# Shaping a minibinder for a Rhizobium DUF6894 protein

A phenylalanine on one of the target's strands offers a binder two kinds of contact: an oily ring and a backbone able to form hydrogen bonds. It lies in a site rich in acidic residues on the DUF6894 domain-containing protein of Rhizobium sp. BG4.

Target sequence: MRYFFNVKSEAFDEIDKEGSDFPDVAAAHQEAVRSAREMVAELVLNDDRIDGMRYEIADEANEVVATVWFRDVLKLD

The starting design is a 91-residue minibinder that meets this site mainly through its first helix.

Starting sequence: NGERLTRREARDLFRELRIRVPVLIARDRIRDRARGGGGRISAAFPDTLARELPPYAEVFAEADFTLEPRALYRAIVRLLAEYLKPRVIPQ

The two are predicted to dock like this:
């Protein structure tokens, strides 16, 4: 199935116009978590804010089926 | 160098670009992984980047798109900083 990995924030949105194929929403969610962790690592090194940034994963009906907040992908004690 | 920015405008623009570029890189990598790849940058990515951020297409043309994704991102950030620096109105 095709999923769209939209990035939302307070300042801008980056809409995924092409999408990518995954077996199910759980697989798409896992990839979004992996991708968000990679981005957070670079953004922290640049001293950039990440709060409010998230993936909103949409299906072909343009319904949001999963949300991954960037602030939630880190293990913080 | 006909366009001038206040320091606040340049800071906000540079922050926006520092975030939008890695988002575009990340989506390109997601597509590669969905096809069974390792998250490499596609041959089409330079065109994608220029299409999504047209005012900066000439800046992106100077980047080495054969770099690993993290190195590519850092190289683009440096090029954007060099592009914006002379456009800032002196304090």
């Amino acid at each position: 199935m095709r999923y769209f990995f939209n990035v939302k924030s307070e300042a801008f949105d980056e809409i995924d116009k092409e999408g990518s194929d995954f077996p199910d929403v759980a697989a798409a969610h896992q990839e979004a978590v992996r991708s968000a962790r990679e981005m957070v690592a670079e953004l922290v090194l640049n001293d950039d804010r990440i709060d409010g940034m998230r993936y909103e994963i949409a299906d072909e009906a343009n319904e949001v089926v999963a949300t991954v907040w960037f602030r939630d992908v880190l293990k913080l004690d | 160098n006909g366009e001038r920015l206040t320091r606040r405008e340049a800071r906000d623009l540079f922050r926006e670009l520092r975030i939008r570029v890695p988002v575009l890189i990340a989506r390109d990598r997601i597509r590669d992984r969905a096809r069974g790849g390792g998250g490499r940058i596609s041959a089409a990515f330079p065109d994608t980047l220029a299409r999504e951020l047209p005012p900066y297409a000439e800046v992106f043309a100077e980047a080495d798109f054969t770099l690993e994704p993290r190195a590519l991102y850092r190289a683009i950030v440096r090029l954007l900083a060099e592009y914006l620096k002379p456009r800032v109105i002196p304090q």

All structures and binding effects described here are computed predictions, not laboratory measurements. Each variant is made from, and compared with, the running best.

## 1. I19F and I30L

Q: On binder helix 1, Ile19 rests against target Phe12 and Met53, and Ile30 against target Phe5, Phe22, Glu31, Ser35 and Tyr55. How do other hydrophobic shapes fare?

A: Predicted affinity falls. Phe19 adds target Leu43 and Asp48, but Leu30 loses Tyr55. Leucine may fit this aromatic pocket less well, though either substitution could be responsible.

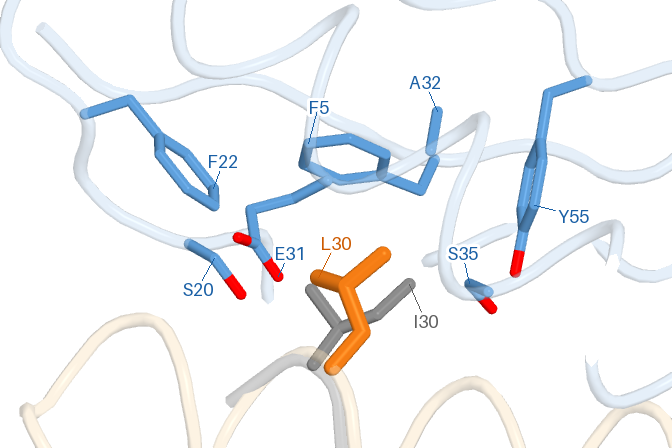
I30L, with the old side chain gray, the new one orange, and target residues including Phe5, Phe22 and Tyr55 blue. These views use one predicted model apiece and draw its polar contacts as dashes; some don't hold up in repeat predictions, and the text doesn't count them.

## 2. R70E and Y73N

Q: On binder helix 4, Arg70 grazes target Glu42, while Tyr73 leans on it and hydrogen-bonds to target Asn46. What follows a charge reversal and removal of the ring?

A: Predicted binding is about unchanged. Both new residues only brush Glu42, suggesting that the tyrosine's contacts are dispensable.

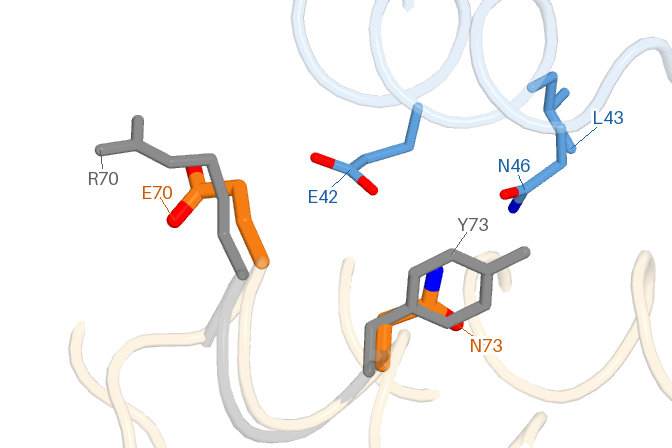
R70E and Y73N beside target Glu42, Leu43 and Asn46.

## 3. E16A and I30V

Q: Binder Glu16 skims target Phe12, and binder Ile30 fills the aromatic pocket. What if both shrink?

A: The variant is a poorer predicted binder. Ala16 still skims Phe12, while Val30 loses target Ser35 and Tyr55. An underfilled pocket seems the likelier cause.

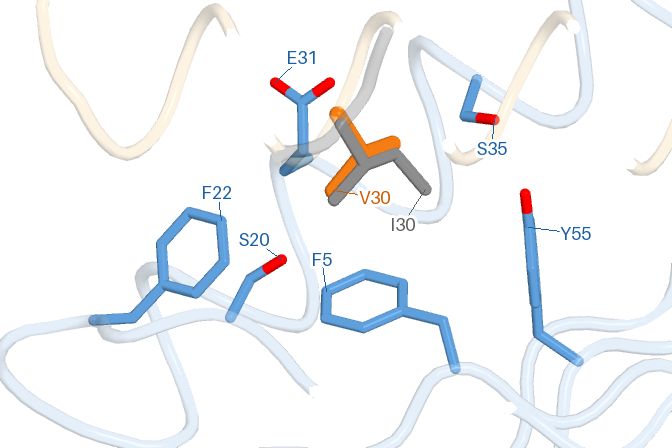
I30V among target Phe5, Phe22, Ser35 and Tyr55.

## 4. I19L and R27Q

Q: Binder Ile19 touches target Phe12 and Met53. Binder Arg27 hydrogen-bonds to the backbone of target Ile15 and lies against Asp16. What do leucine and glutamine do here?

A: They are predicted to boost binding, and this variant becomes the running best. Leu19 trades Met53 for target Leu43 and Asp48. Gln27 keeps Asp16 and bonds to the backbones of target Phe5 and Glu14. An amide both donates and accepts hydrogen bonds, which may suit this backbone, although neither substitution is tested alone.

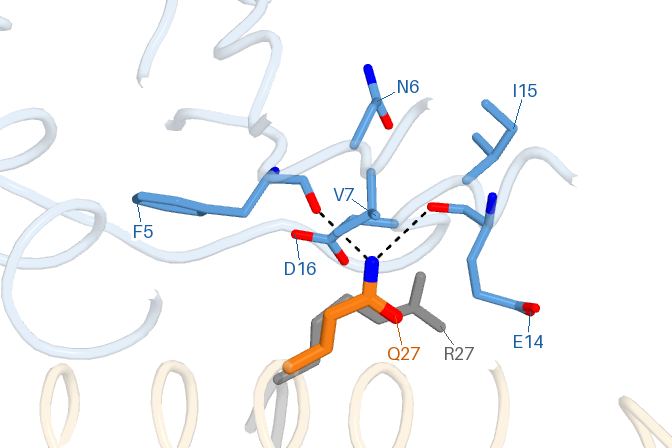
R27Q near target Phe5, Glu14, Ile15 and Asp16.

## 5. L19P and R20D

Q: Binder Leu19 contacts target Phe12, Leu43 and Asp48, while binder Arg20 touches Phe12 and forms a salt bridge with target Glu14. How do proline and aspartate compare?

A: Predicted affinity falls sharply. Pro19 retains only Phe12, and Asp20 puts a negative charge beside Glu14. Repulsion and proline's tendency to disrupt helices probably both contribute.

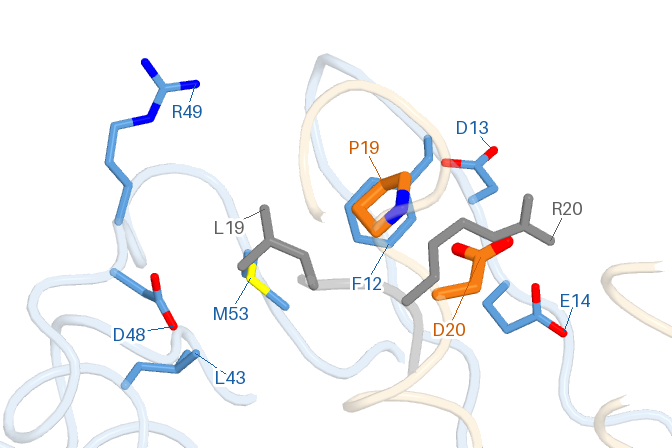
L19P and R20D facing target Phe12, Glu14 and Leu43.

## 6. R18N and I30Q

Q: Binder Arg18 pairs with target Asp48, and binder Ile30 occupies the aromatic pocket. What happens with an amide at each position?

A: Predicted binding is greatly reduced. Asn18 loses the salt bridge. Gln30 hydrogen-bonds to target Ser20 but gives up Phe22, Ser35 and Tyr55, and one polar bond probably cannot repay that packing.

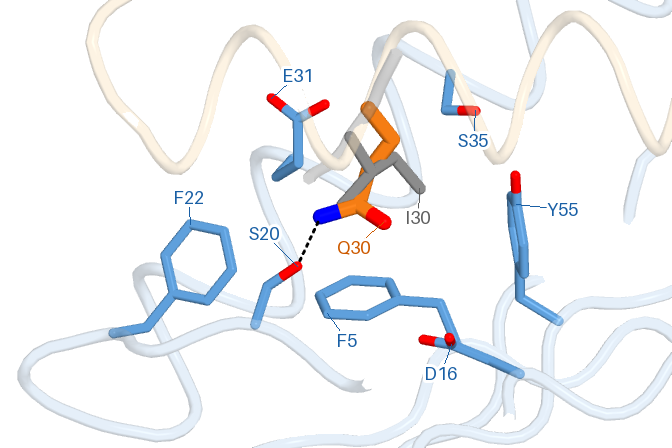
I30Q with target Phe5, Ser20, Phe22 and Tyr55.

## 7. V23Y and E52N

Q: Binder Val23 sits among target Val7, Phe12, Glu14 and Met39. On binder helix 2, Glu52 lies near target Glu14 and pairs with Lys17. What do a ring and a neutral amide bring?

A: This variant is predicted to bind far worse. Tyr23 adds target Met53 and Asn52 hydrogen-bonds to Lys17, but binder Leu19 loses target Leu43 and Asp48. The bulky ring may push the helix out of place.

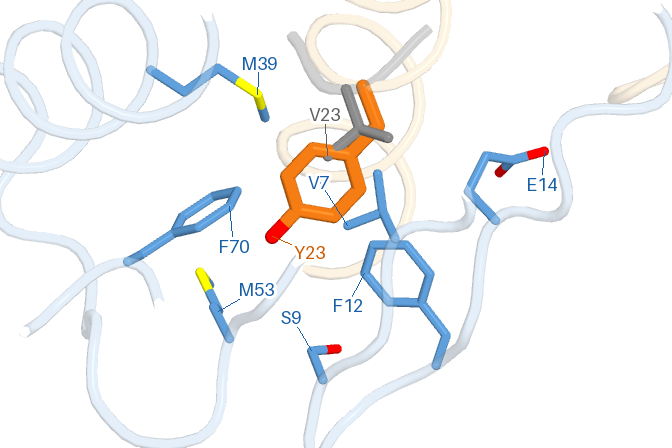
V23Y amid target Val7, Phe12, Met39 and Met53.

## 8. R51E and Y73L

Q: Binder Arg51 has no lasting contact with the target, while binder Tyr73 engages target Glu42 and Asn46. Does replacing them matter?

A: Predicted affinity holds roughly steady. Glu51 also lacks a stable partner, and Leu73 touches Glu42 without bonding to Asn46. That hydrogen bond again looks optional.

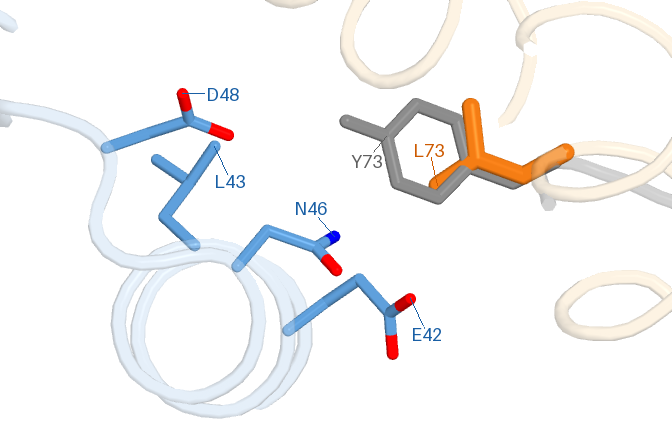
Y73L next to target Glu42 and Asn46.

## 9. R33K and E52H

Q: Binder Arg33 bridges target Glu31 and Glu38 while pressing against the like-charged Arg34. Binder Glu52 lies by target Glu14 and Lys17. How do lysine and histidine fare?

A: Predicted binding is essentially unchanged. Lys33 keeps only the Glu31 bridge, and His52 hydrogen-bonds to Glu14. Each position sheds both an attraction and a repulsion, which may cancel.

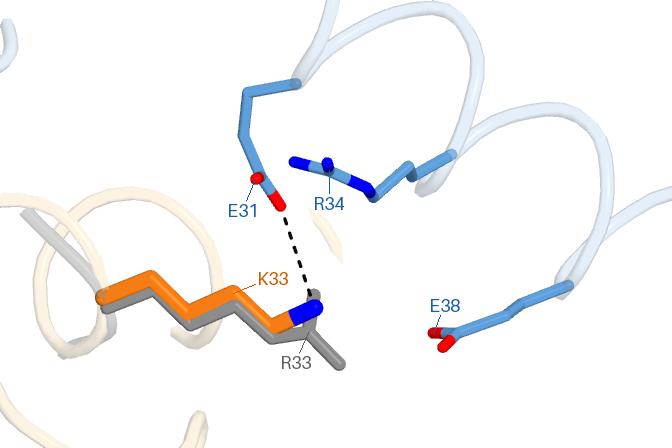
R33K opposite target Glu31, Arg34 and Glu38.

## 10. A26Q and A43P

Q: Binder Ala26 touches target Met39, and Ala43, in a binder loop, makes no consistent contact. What comes of a longer side chain and a stiffer loop?

A: The variant is predicted to bind about equally well. Gln26 keeps Met39 and adds hydrogen bonds to target Ser35 and Glu38, while Pro43 stays uninvolved. The new bonds may merely replace those made with water.

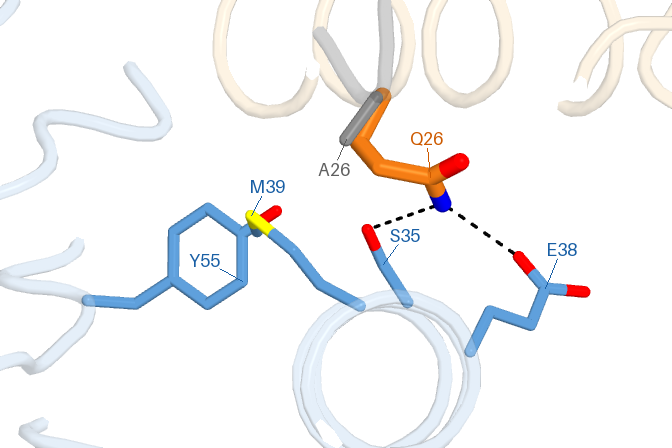
A26Q alongside target Ser35, Glu38 and Met39.

## 11. R18Q and R29E

Q: Binder Arg18 and Arg29 form salt bridges with target Asp48 and Glu38, respectively. What if one charge is removed and the other reversed?

A: Predicted affinity hardly moves, even though both bridges vanish and Glu29 sits near the like-charged Glu38. Water may screen these charges enough to make them minor contributors.

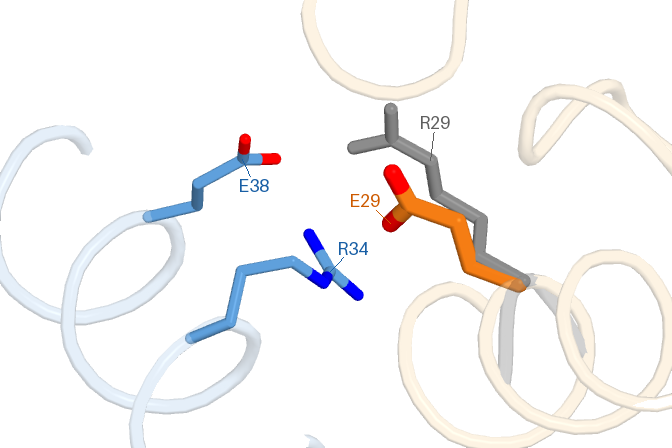
R29E near target Arg34 and Glu38.

## 12. R18K and Q27N

Q: Binder Arg18 pairs with target Asp48, and binder Gln27 links the backbones of target Phe5 and Glu14. How do shorter relatives compare?

A: They are predicted to diminish binding. Lys18 preserves its bridge, but Asn27 bonds only to Phe5. Since position 18 tolerates glutamine in variant 11, asparagine's shorter reach is the likelier cause.

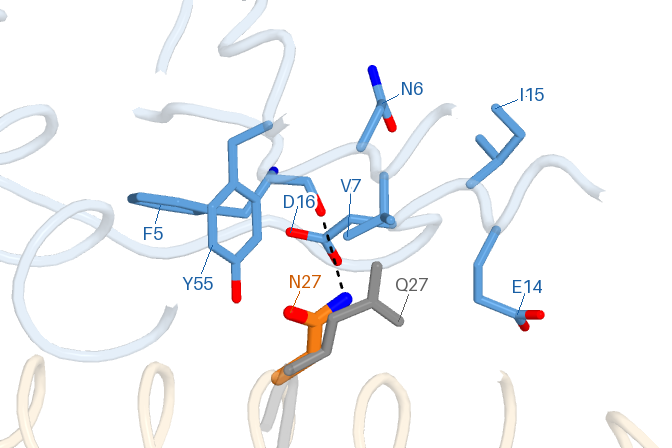
Q27N with target Phe5, Glu14 and Asp16.

## 13. A26S and A34G

Q: Binder Ala26 and Ala34 rest on target Met39 and Phe22, respectively. What do serine and glycine change?

A: Predicted binding is reduced. Ser26 keeps Met39, but Gly34 scarcely reaches target Asp21 and Phe22. The missing methyl group may matter, as may the lower helix propensity of both replacements.

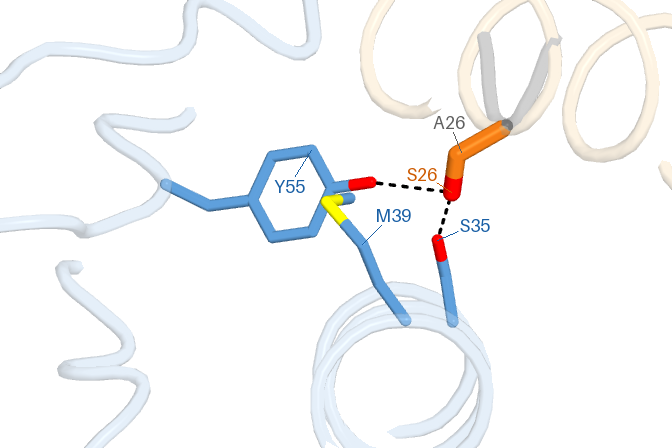
A26S beside target Ser35, Met39 and Tyr55.

## 14. Q27M and R29Q

Q: Binder Gln27 bonds to the target's backbone, and binder Arg29 pairs with target Glu38. What happens with methionine and glutamine in their places?

A: The result is a far poorer predicted binder, whose placement is too uncertain to assign contacts. Position 29 tolerates charge reversal in variant 11, so suspicion falls on the lost amide at 27.

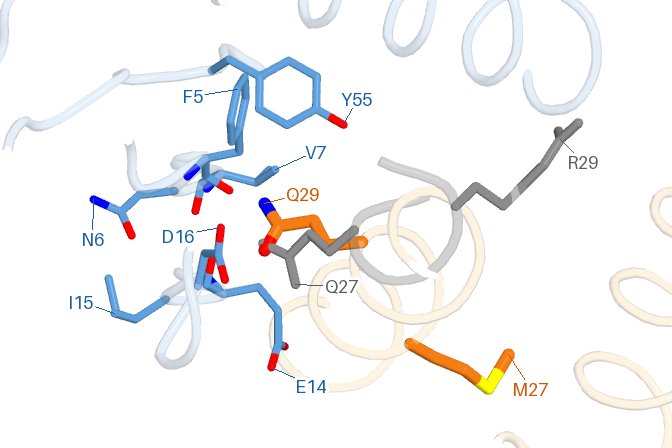
The Q27M and R29Q variant laid onto the earlier design's pose, near target Phe5, Glu14 and Asp16.

## 15. R33L and E52D

Q: Binder Arg33 bridges target Glu31 and Glu38, and binder Glu52 pairs with target Lys17. What do leucine and a shorter acid do?

A: Predicted affinity stays about level. Leu33 only grazes Glu31, while Asp52 keeps its predecessor's contacts. Relief of repulsion from target Arg34 may offset the lost bridges.

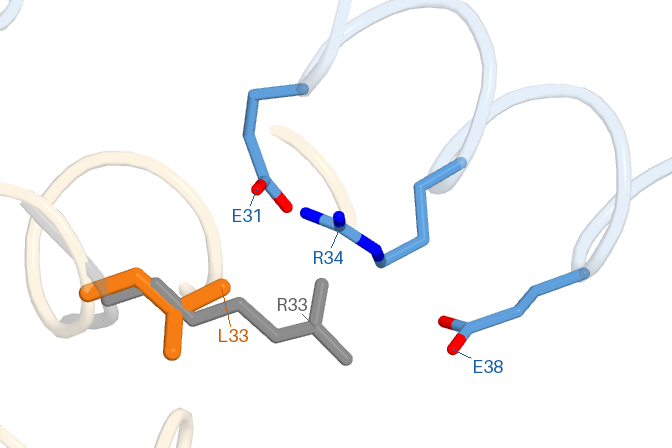
R33L facing target Glu31, Arg34 and Glu38.

## 16. L19I and P22M

Q: Binder Leu19 contacts target Phe12, Leu43 and Asp48, while Pro22, within binder helix 1, only brushes target Met39 and Leu43. How do isoleucine and methionine fare?

A: Predicted affinity rises, making this the running best. Ile19 trades Asp48 for target Met53, and Met22 settles against target Met39, Glu42 and Leu43. Covering this largely hydrophobic patch and removing a helical proline plausibly both help, though Ile19 may share the credit.

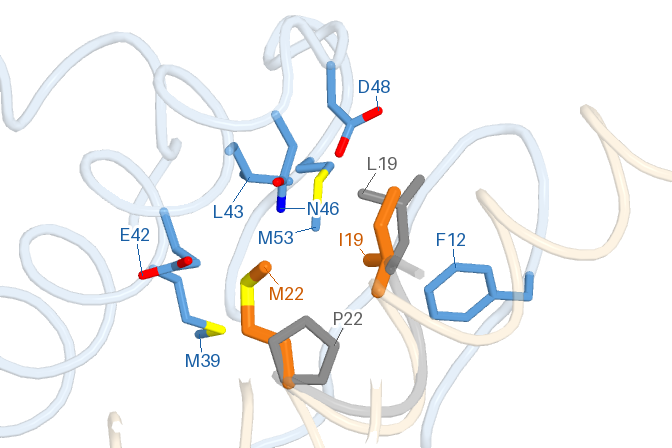
L19I and P22M against target Phe12, Met39, Glu42, Leu43 and Met53.

## 17. V23K and E52N

Q: Binder Val23 touches target Val7, Glu14 and Met39, and binder Glu52 pairs with target Lys17. What do lysine and asparagine bring?

A: The variant is predicted to bind worse. Lys23 adds hydrogen bonds to target Ser9 and the Phe12 backbone, but Asn52 loses the bridge and binder Ile19 loses target Leu43 and Met53. As with tyrosine, a larger residue at 23 may unseat its neighbor, although both variants also carry E52N.

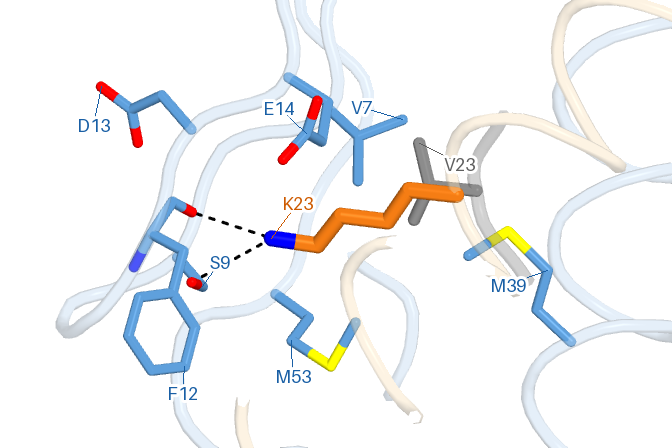
V23K among target Val7, Ser9, Phe12 and Glu14.

## What this target wants

The overall best is variant 16, predicted to bind far better than the start, with a confidently modelled interface. Position 19 has returned to isoleucine, leaving P22M and R27Q as the only differences.

Final sequence: NGERLTRREARDLFRELRIRVMVLIAQDRIRDRARGGGGRISAAFPDTLARELPPYAEVFAEADFTLEPRALYRAIVRLLAEYLKPRVIPQ

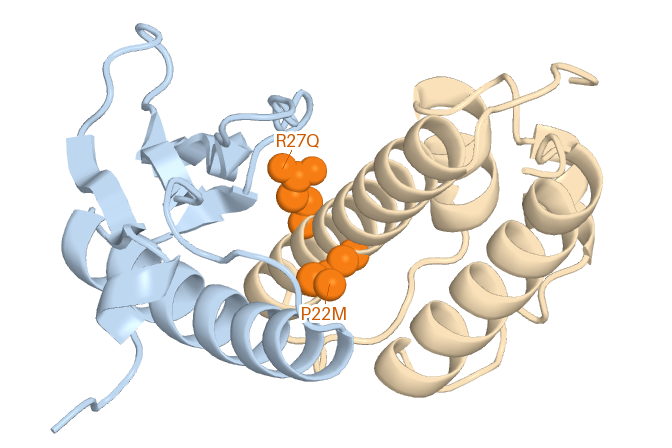
The final complex, with the target pale blue, the binder pale orange, and the P22M and R27Q side chains as orange spheres.

The predictions favor a helix with a closely fitted hydrophobic face: isoleucine at 19, methionine at 22, compact valine at 23, alanine at 34, and isoleucine at 30 to reach target Phe5, Phe22 and Tyr55. At binder position 27 they favor glutamine, whose amide spans the backbones of target Phe5 and Glu14. Binder Arg20 appears well suited to target Glu14, whereas binder positions 18, 29, 33, 52, 70 and 73 accept some variation, and 26 accepts glutamine.

Because the substitutions come in pairs, individual blame is inferred. With that caution, the predictions argue against proline or glycine in the contact helix, an acid at 20, large residues at 23, a shorter or nonpolar side chain at 27, and a smaller, differently branched or polar one at 30.